An arginine on a helix of the target, a DUF503 domain-containing protein from an Acidimicrobiia bacterium, sat amid acidic and aromatic neighbours at the site covered by the starting nanobody. All structures and binding outcomes described here came from computational prediction, and none was measured.

Target sequence: MHVLAVVYDLHIPGCQSLKERRSVLRPVLSGVARRFSVSVAETGHNDLWQRAEVGVAVVSGQTSQCRTLADELDRYMWSIPEIEVVGSTAHWLNTDE

Starting nanobody: EVQLLESGGGLVQPGGSLRLSCAASGRLSDLYSMAWFRQAPGKERELVSEIYWNGRTRYADSVKGRFTISRDNSKNTLYLQMNSLKPEDTAVYYCNALDFEEPGVSNYWGQGTLVTVSS

Predicted starting complex, target first:
């Protein structure tokens, strides 16, 4: 069993309130969840109007499927005009010996 | 269903130019990314450039300033203008389309066109 976690560091240009921040991020999270068979949640930078950390996790029996999904997810995240991807970091958790 | 067909590859001297075309049959949704990848012998396939549904583009550092990605929506065709070509650009170039239609994501690949940069 292979688990891939990807952490996105996002910038939300021009955001001026926590309420506005939430209105941008909720569609981002739901868009990921509807398009990919993954777990997704906001995981950090909650105190900052223009920053967010979003975590995504996927499980597969094959690392190649996780890598394909990660590549597709990266391209999806870059397609969203309301955010800028500052960075992404991949973390592998494998249960095989 | 989308099918992608590349053309425009060939042999060119260093410093030369080529323009690759990728004709798409079928329709992408309103949310998509199209891209050019390349694979040199003995190397992994790498992203060269992307263009998104809203016209945003990205380039690999190795081609920035030399290559230009563009799309003609009326002809449903993706282009890659390659200028100042170097021997290191020799590879099979692949057209790719990623459609973010719900539910799921559809990933389409062309068969590739060979670009050889050699004196």

Residues are numbered sequentially along each chain, without an antibody numbering scheme. The arginine, target R75, formed a salt bridge with binder E50, made hydrogen bonds with binder S33 and N96, and lay against binder Y52, L98 and F100. The same target helix presented E72, D74, Y76, W78 and S79, with P81 in the loop beyond. The binder's CDR2 covered the W78 and S79 end, while CDR3 met E72 and Y76 and reached a second target patch made of R34, R35 and F36. The starting nanobody served as the first working design, and each mutation was judged against the working design of the moment.

## Design 1: N96->D

N96->D in CDR3 gave a large predicted loss. The asparagine had hydrogen bonded to target R75, and with aspartate the nanobody could no longer be placed reliably. An acid might seem a natural partner for arginine, but R75 was already paired with binder E50, and a second carboxylate may have been costly to bury nearby.

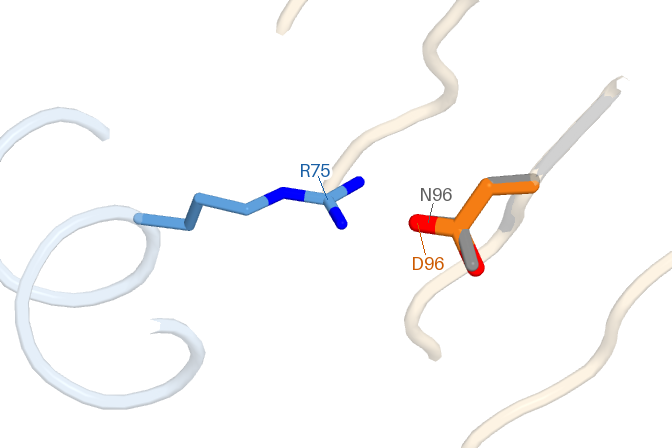
Binder mutation N96->D laid onto the earlier design's pose, with the old side chain in gray, the new one in orange and target R75 in blue. Dashes in these pictures mark polar contacts in a single prediction; the discussion ignores those that don't recur across predictions.

## Design 2: W53->H

With W53->H in CDR2, predicted affinity rose. Tryptophan had hydrogen bonded to the backbone of target S79 and rested against target P81, whereas histidine simply packed against S79. A smaller, more polar ring may have suited the end of the helix, although the contacts alone did not explain the gain. H53 was carried into the working design.

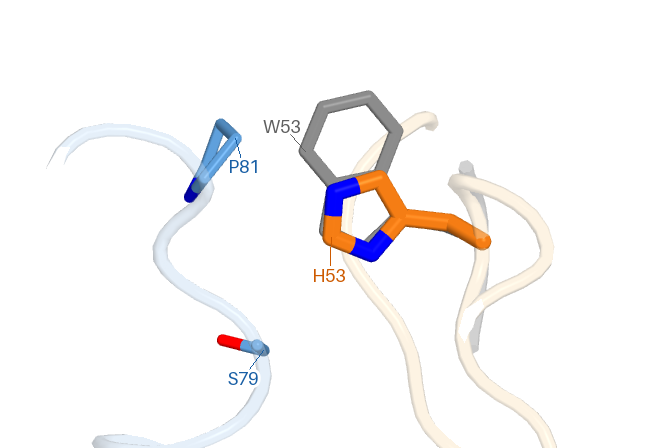
Binder mutation W53->H beside target S79 and P81.

## Design 3: A35->R

A35->R in the binder's CDR1 was strongly disfavored by the calculation. The alanine had only grazed target R75, and the arginine variant yielded no trustworthy complex. A long, positive side chain here probably crowded R75 and repelled its charge. Alanine was kept.

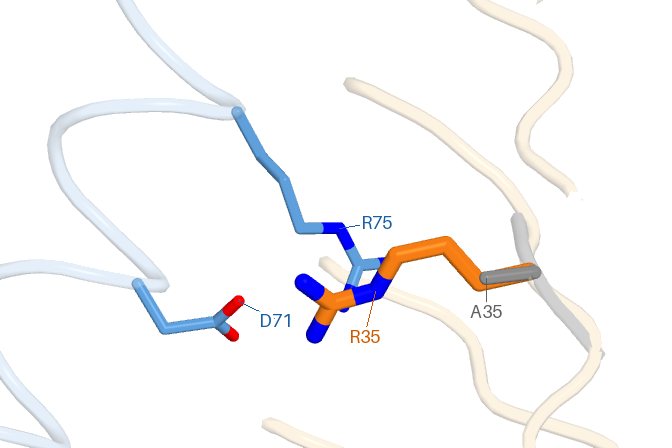
Binder mutation A35->R superimposed on the earlier pose, with target D71 and R75.

## Design 4: F100->S

The CDR3 mutation F100->S made the modelled interaction much weaker. Phenylalanine had lain against target R75, Y76 and S79 while its backbone hydrogen bonded to target R35. With serine, no dependable binding geometry emerged. Serine offers the same backbone groups, so the missing nonpolar ring was the likelier cause.

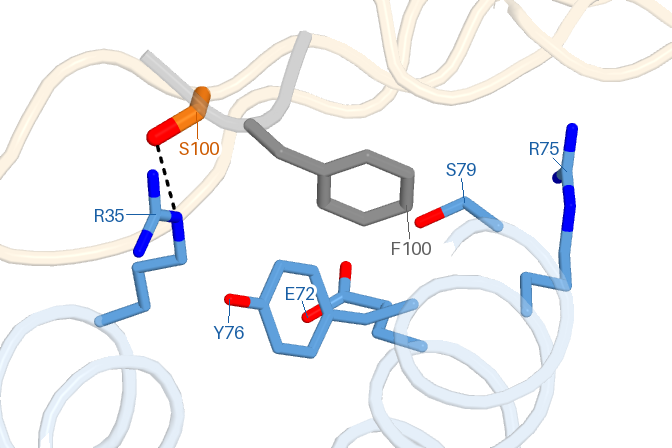
Binder mutation F100->S among target R35, E72, R75, Y76 and S79.

## Design 5: F100->L

Predicted affinity fell sharply with F100->L. Leucine preserved the backbone hydrogen bond to target R35 and the packing against Y76, but gave up the target's R75 and S79. Nearby, binder Y52 lost its packing against R75, and binder H53 against S79. Hydrophobic character alone appeared insufficient where a broad, flat ring had spanned several residues. F100 stayed.

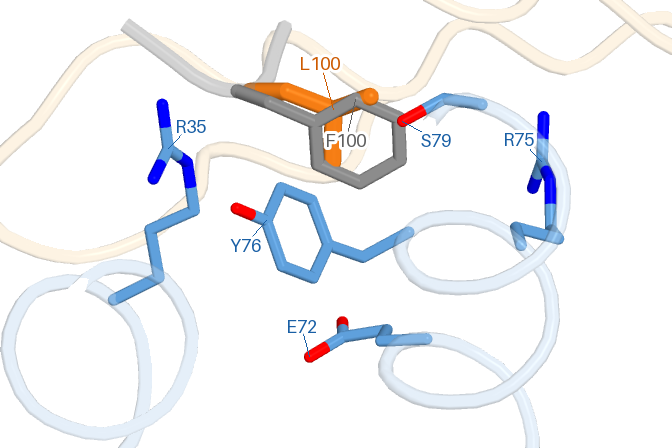
Binder mutation F100->L with target R35, E72, R75, Y76 and S79.

## Design 6: E50->P

E50->P in CDR2 left predicted affinity essentially unchanged. The salt bridge to target R75 disappeared, and proline made only marginal contact there. Binder F100 also lost its packing against target S79, and binder G104 lost a backbone-to-backbone hydrogen bond with target R34. In exchange, binder H53 and R56 gained hydrogen bonds to the backbones of target S79 and I80, respectively.

These gains may have offset the losses, or the salt bridge may have been worth little once the cost of removing water from its charges was paid. The working design retained E50.

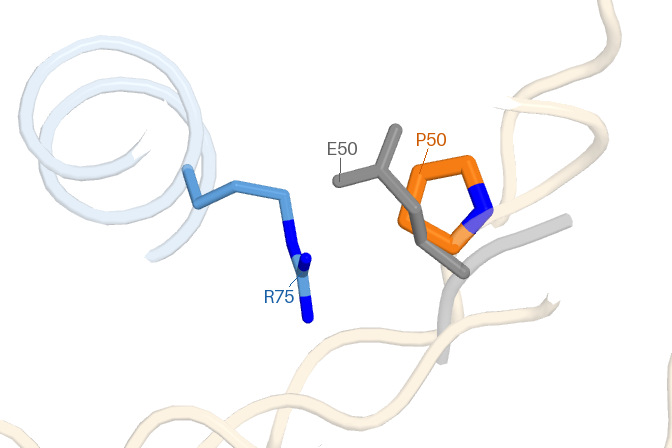
Binder mutation E50->P next to target R75.

## Design 7: L98->K

The calculation heavily disfavored L98->K in CDR3. Leucine had packed against target E72 and R75, and the lysine variant found no well-defined position on the target. Lysine could in principle have paired with E72, but it presumably also brought a positive charge too close to R75.

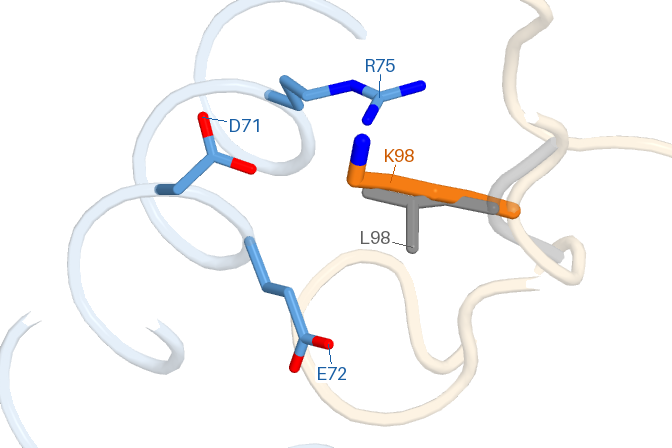
Binder mutation L98->K overlaid on the earlier pose, with target D71, E72 and R75.

## Design 8: R58->G

A large predicted loss followed R58->G in CDR2. The arginine had formed a salt bridge with target D74 and lain against target W78, and without it the predicted complex became uncertain. Glycine could supply neither contact, and its flexibility may also have loosened this part of the binder.

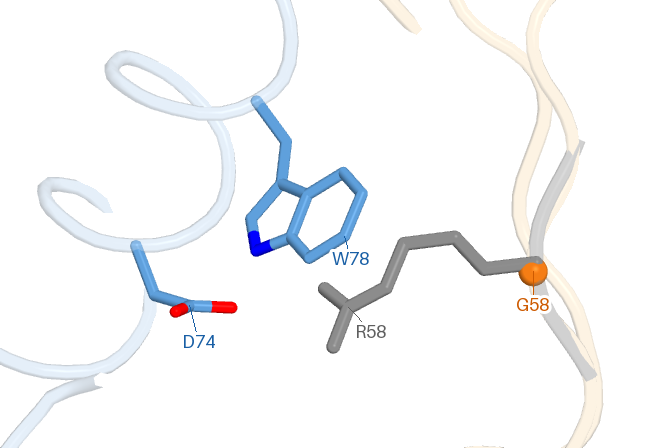
Binder mutation R58->G laid onto the earlier pose, with target D74 and W78.

## Design 9: P103->S

P103->S in CDR3 produced a predicted gain. Proline had just brushed target R34, and serine touched target R34 and R35 just as lightly. The larger changes were next door. Binder E101 gained a backbone hydrogen bond to R35 as binder F100 lost its own, and binder E102 traded its packing against R34 and R35 for a backbone hydrogen bond to R34.

Proline restricts the backbone, so its removal plausibly let the loop settle differently against the two target arginines. S103 joined H53 in the working design.

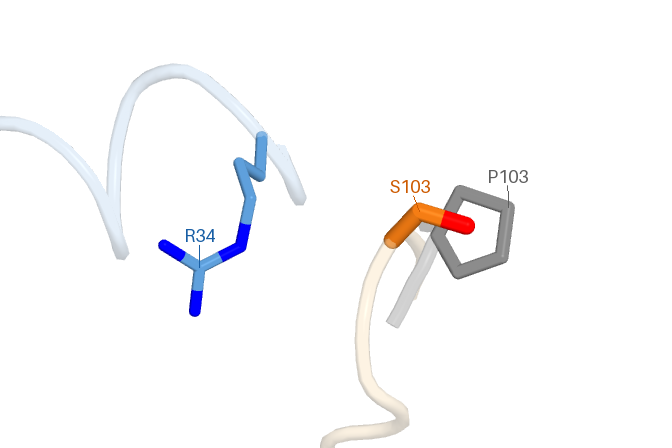
Binder mutation P103->S near target R34.

## Design 10: L98->Q

With L98->Q, the modelled interaction became far weaker. Glutamine packed against target E72 and R75 as leucine had, and even added a hydrogen bond to R75, while binder S33 lost its packing against that arginine. The contacts did not readily account for so large a drop. Burying a polar amide may have cost more than the new bond returned.

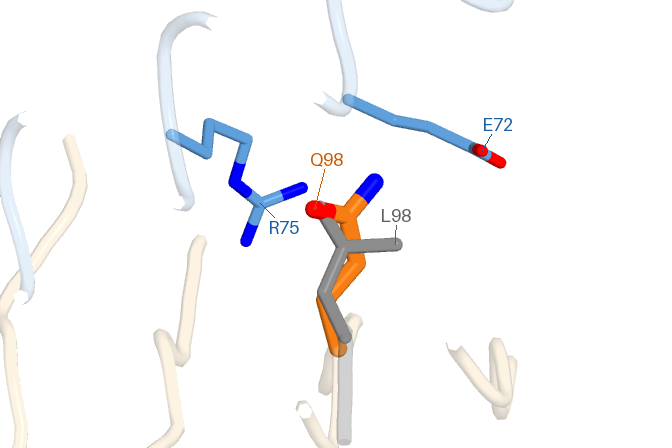
Binder mutation L98->Q with target E72 and R75.

## Design 11: Y52->I

Y52->I in CDR2 was favored by the calculation. Tyrosine had contacted target R75, W78 and S79, and isoleucine kept only W78 and S79. Around it, the binder's framework residue F37 came to rest against R75, and binder E50 against W78. Binder S33 lost its packing and backbone hydrogen bond with R75, and binder H53 lost a hydrogen bond to the S79 backbone that had appeared in design 9.

The compact, branched side chain may have let the target helix sit closer to the nanobody's framework. The working design now carried Y52->I/W53->H/P103->S.

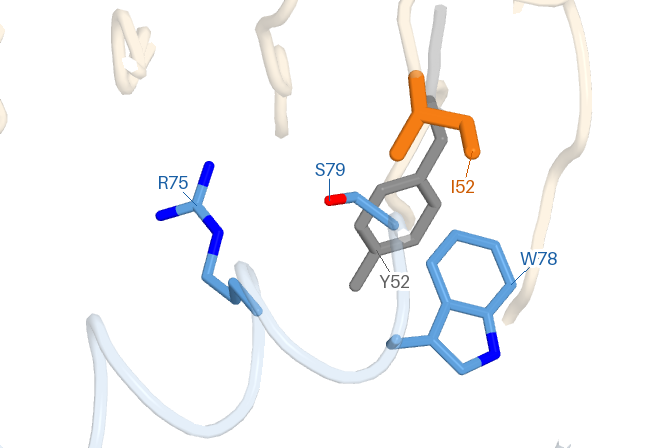
Binder mutation Y52->I beside target R75, W78 and S79.

## Design 12: L98->A

L98->A sent predicted affinity steeply down. Leucine's packing against target E72 and R75 shrank to a faint contact with R75. Binder L31 gained contact with target Y76, and binder F100, which by then packed only against Y76, recovered target R75 and S79. These additions apparently could not make up for the space left by the short methyl group.

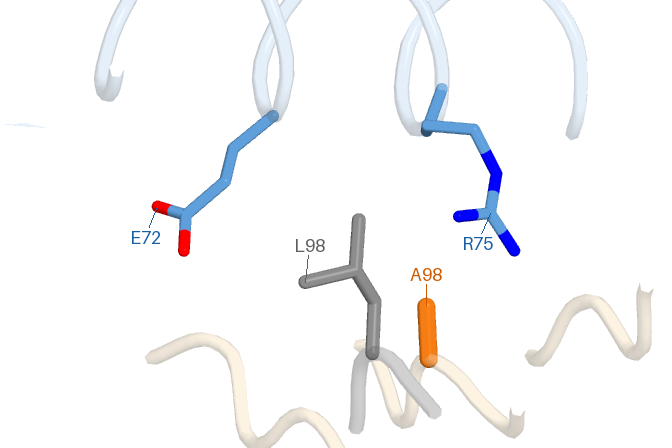
Binder mutation L98->A alongside target E72 and R75.

## Design 13: N96->S

The modelled interaction got weaker with N96->S. Serine hydrogen bonded to target R75, as asparagine had, and binder R58 regained the salt bridge to target D74 that had lapsed in the working design. The contacts thus offered no clear reason for the loss, though the longer amide may have met R75 with better geometry. N96 was retained.

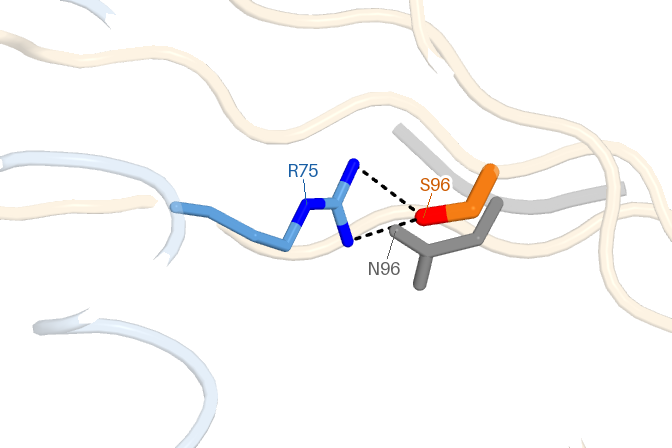
Binder mutation N96->S next to target R75.

## Design 14: R58->T

R58->T brought a large predicted loss. In the working design the arginine packed against target W78, and with threonine no reliable arrangement of the two proteins was found. A short, branched side chain probably could not reach across the indole ring as arginine had.

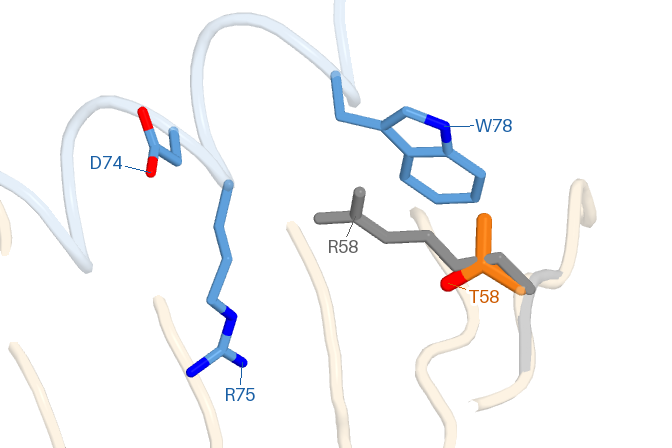
Binder mutation R58->T superimposed on the earlier pose, with target D74, R75 and W78.

## Design 15: L98->R

Predicted affinity fell a long way with L98->R. Where leucine had fitted against target E72 and R75, arginine left the binding mode unresolved. The result echoed the lysine variant and suggested that a long, positive side chain was a poor neighbour for R75, despite the target's nearby acids.

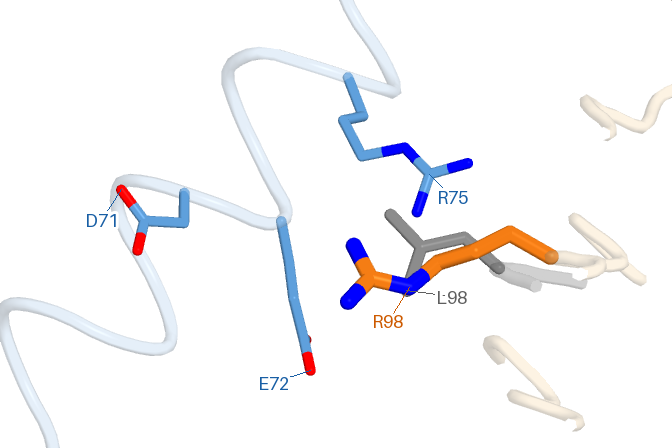
Binder mutation L98->R among target D71, E72 and R75.

## Design 16: R58->Y

R58->Y was strongly disfavored by the calculation. Tyrosine might have replaced the arginine's contact with target W78 by aromatic stacking, but the variant gave no convincing complex. Its rigid, neutral ring apparently could not stand in for a flexible chain with a positive tip, which can interact favorably with a tryptophan face.

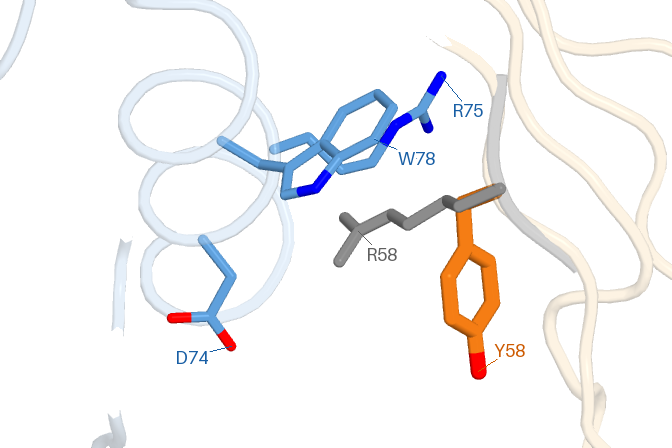
Binder mutation R58->Y overlaid on the earlier pose, with target D74, R75 and W78.

## Design 17: R58->G

R58->G, made this time in the updated working design, lowered predicted affinity. The drop was smaller than in design 8, and a complex was still modelled, with glycine scarcely reaching the target W78 that arginine had covered. Binder E50 lost its packing against target R75, while binder S33 gained a backbone hydrogen bond to R75 and binder F100 packed against it.

The milder penalty may reflect that R58 no longer had a salt bridge to lose, or that the intervening mutations helped hold the interface together. Arginine stayed.

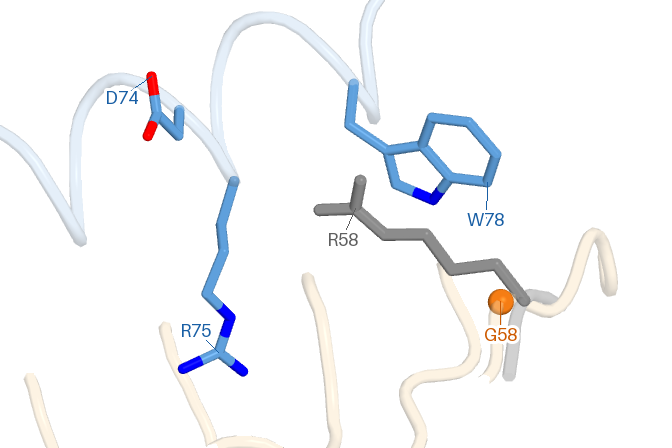
Binder mutation R58->G with target D74, R75 and W78.

## Design 18: F100->L

In the updated working design, F100->L made the modelled interaction much weaker. Both phenylalanine and leucine packed against target Y76, and the variant also restored the salt bridge from binder R58 to target D74, so the contacts did not explain the loss. Together with designs 4 and 5, it suggested that the size or aromatic face of the ring mattered against Y76.

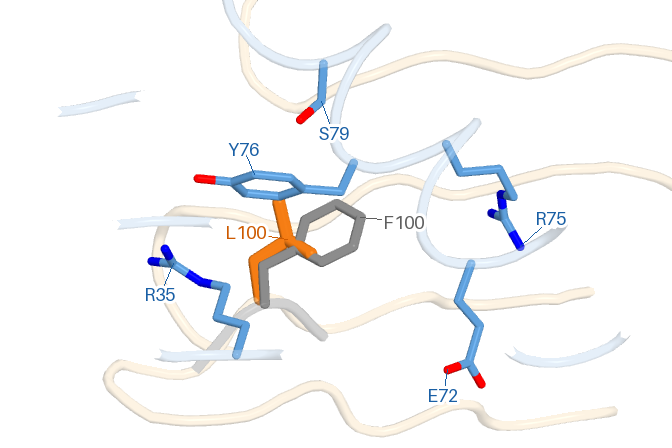
Binder mutation F100->L beside target R35, E72, R75, Y76 and S79.

## The final design

The best design overall was design 11, carrying Y52->I/W53->H/P103->S. It showed a large predicted gain over the starting nanobody, and its interface was modelled with confidence.

Final sequence: EVQLLESGGGLVQPGGSLRLSCAASGRLSDLYSMAWFRQAPGKERELVSEIIHNGRTRYADSVKGRFTISRDNSKNTLYLQMNSLKPEDTAVYYCNALDFEESGVSNYWGQGTLVTVSS

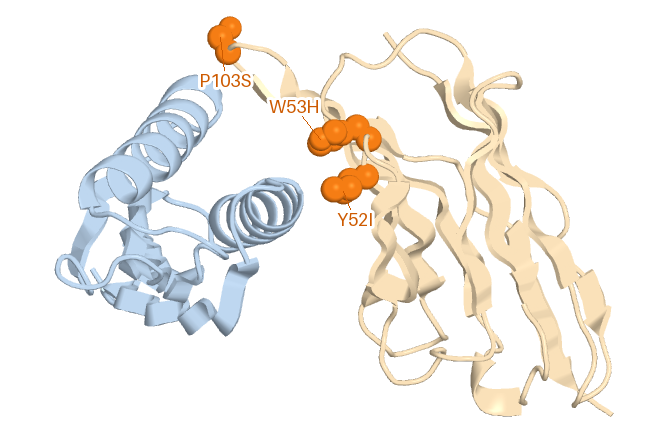
The whole final complex, with the target in pale blue, the binder in pale orange and the side chains changed by Y52->I/W53->H/P103->S as orange spheres.

## What this target wants from a binder

The predictions favored a binder that enclosed target R75 in mostly neutral side chains. Binder S33 and N96 supplied hydrogen bonds, F37 and L98 supplied nonpolar packing, and the small A35 appeared to leave room. Asparagine was preferred at binder position 96 over serine and especially aspartate. At position 98, leucine was strongly preferred to every smaller, polar or positive replacement tried. Binder E50 added a salt bridge, although proline there fared about as well.

Along the same helix, the calculation favored the aromatic binder F100 against target Y76 and the long, positive binder R58 against target W78, even when R58 made no salt bridge. Smaller side chains were favored at binder positions 52 and 53, namely isoleucine and histidine. Serine was preferred to proline at position 103, where the neighbouring backbone of binder E101 and E102 bonded to target R35 and R34. Binder R56 against target W78, V105 against target R35 and F36, and N107 bonded to target E72 completed the interface, though these positions, like binder S33 and F37, were never varied.

The predictions argued against placing new charges of either sign beside target R75, trimming binder L98 or F100, or replacing binder R58. An extra hydrogen bond or salt bridge did not by itself bring a predicted gain, and the favored mutations all left binder R58, N96, L98 and F100 in place while adjusting the loops around them.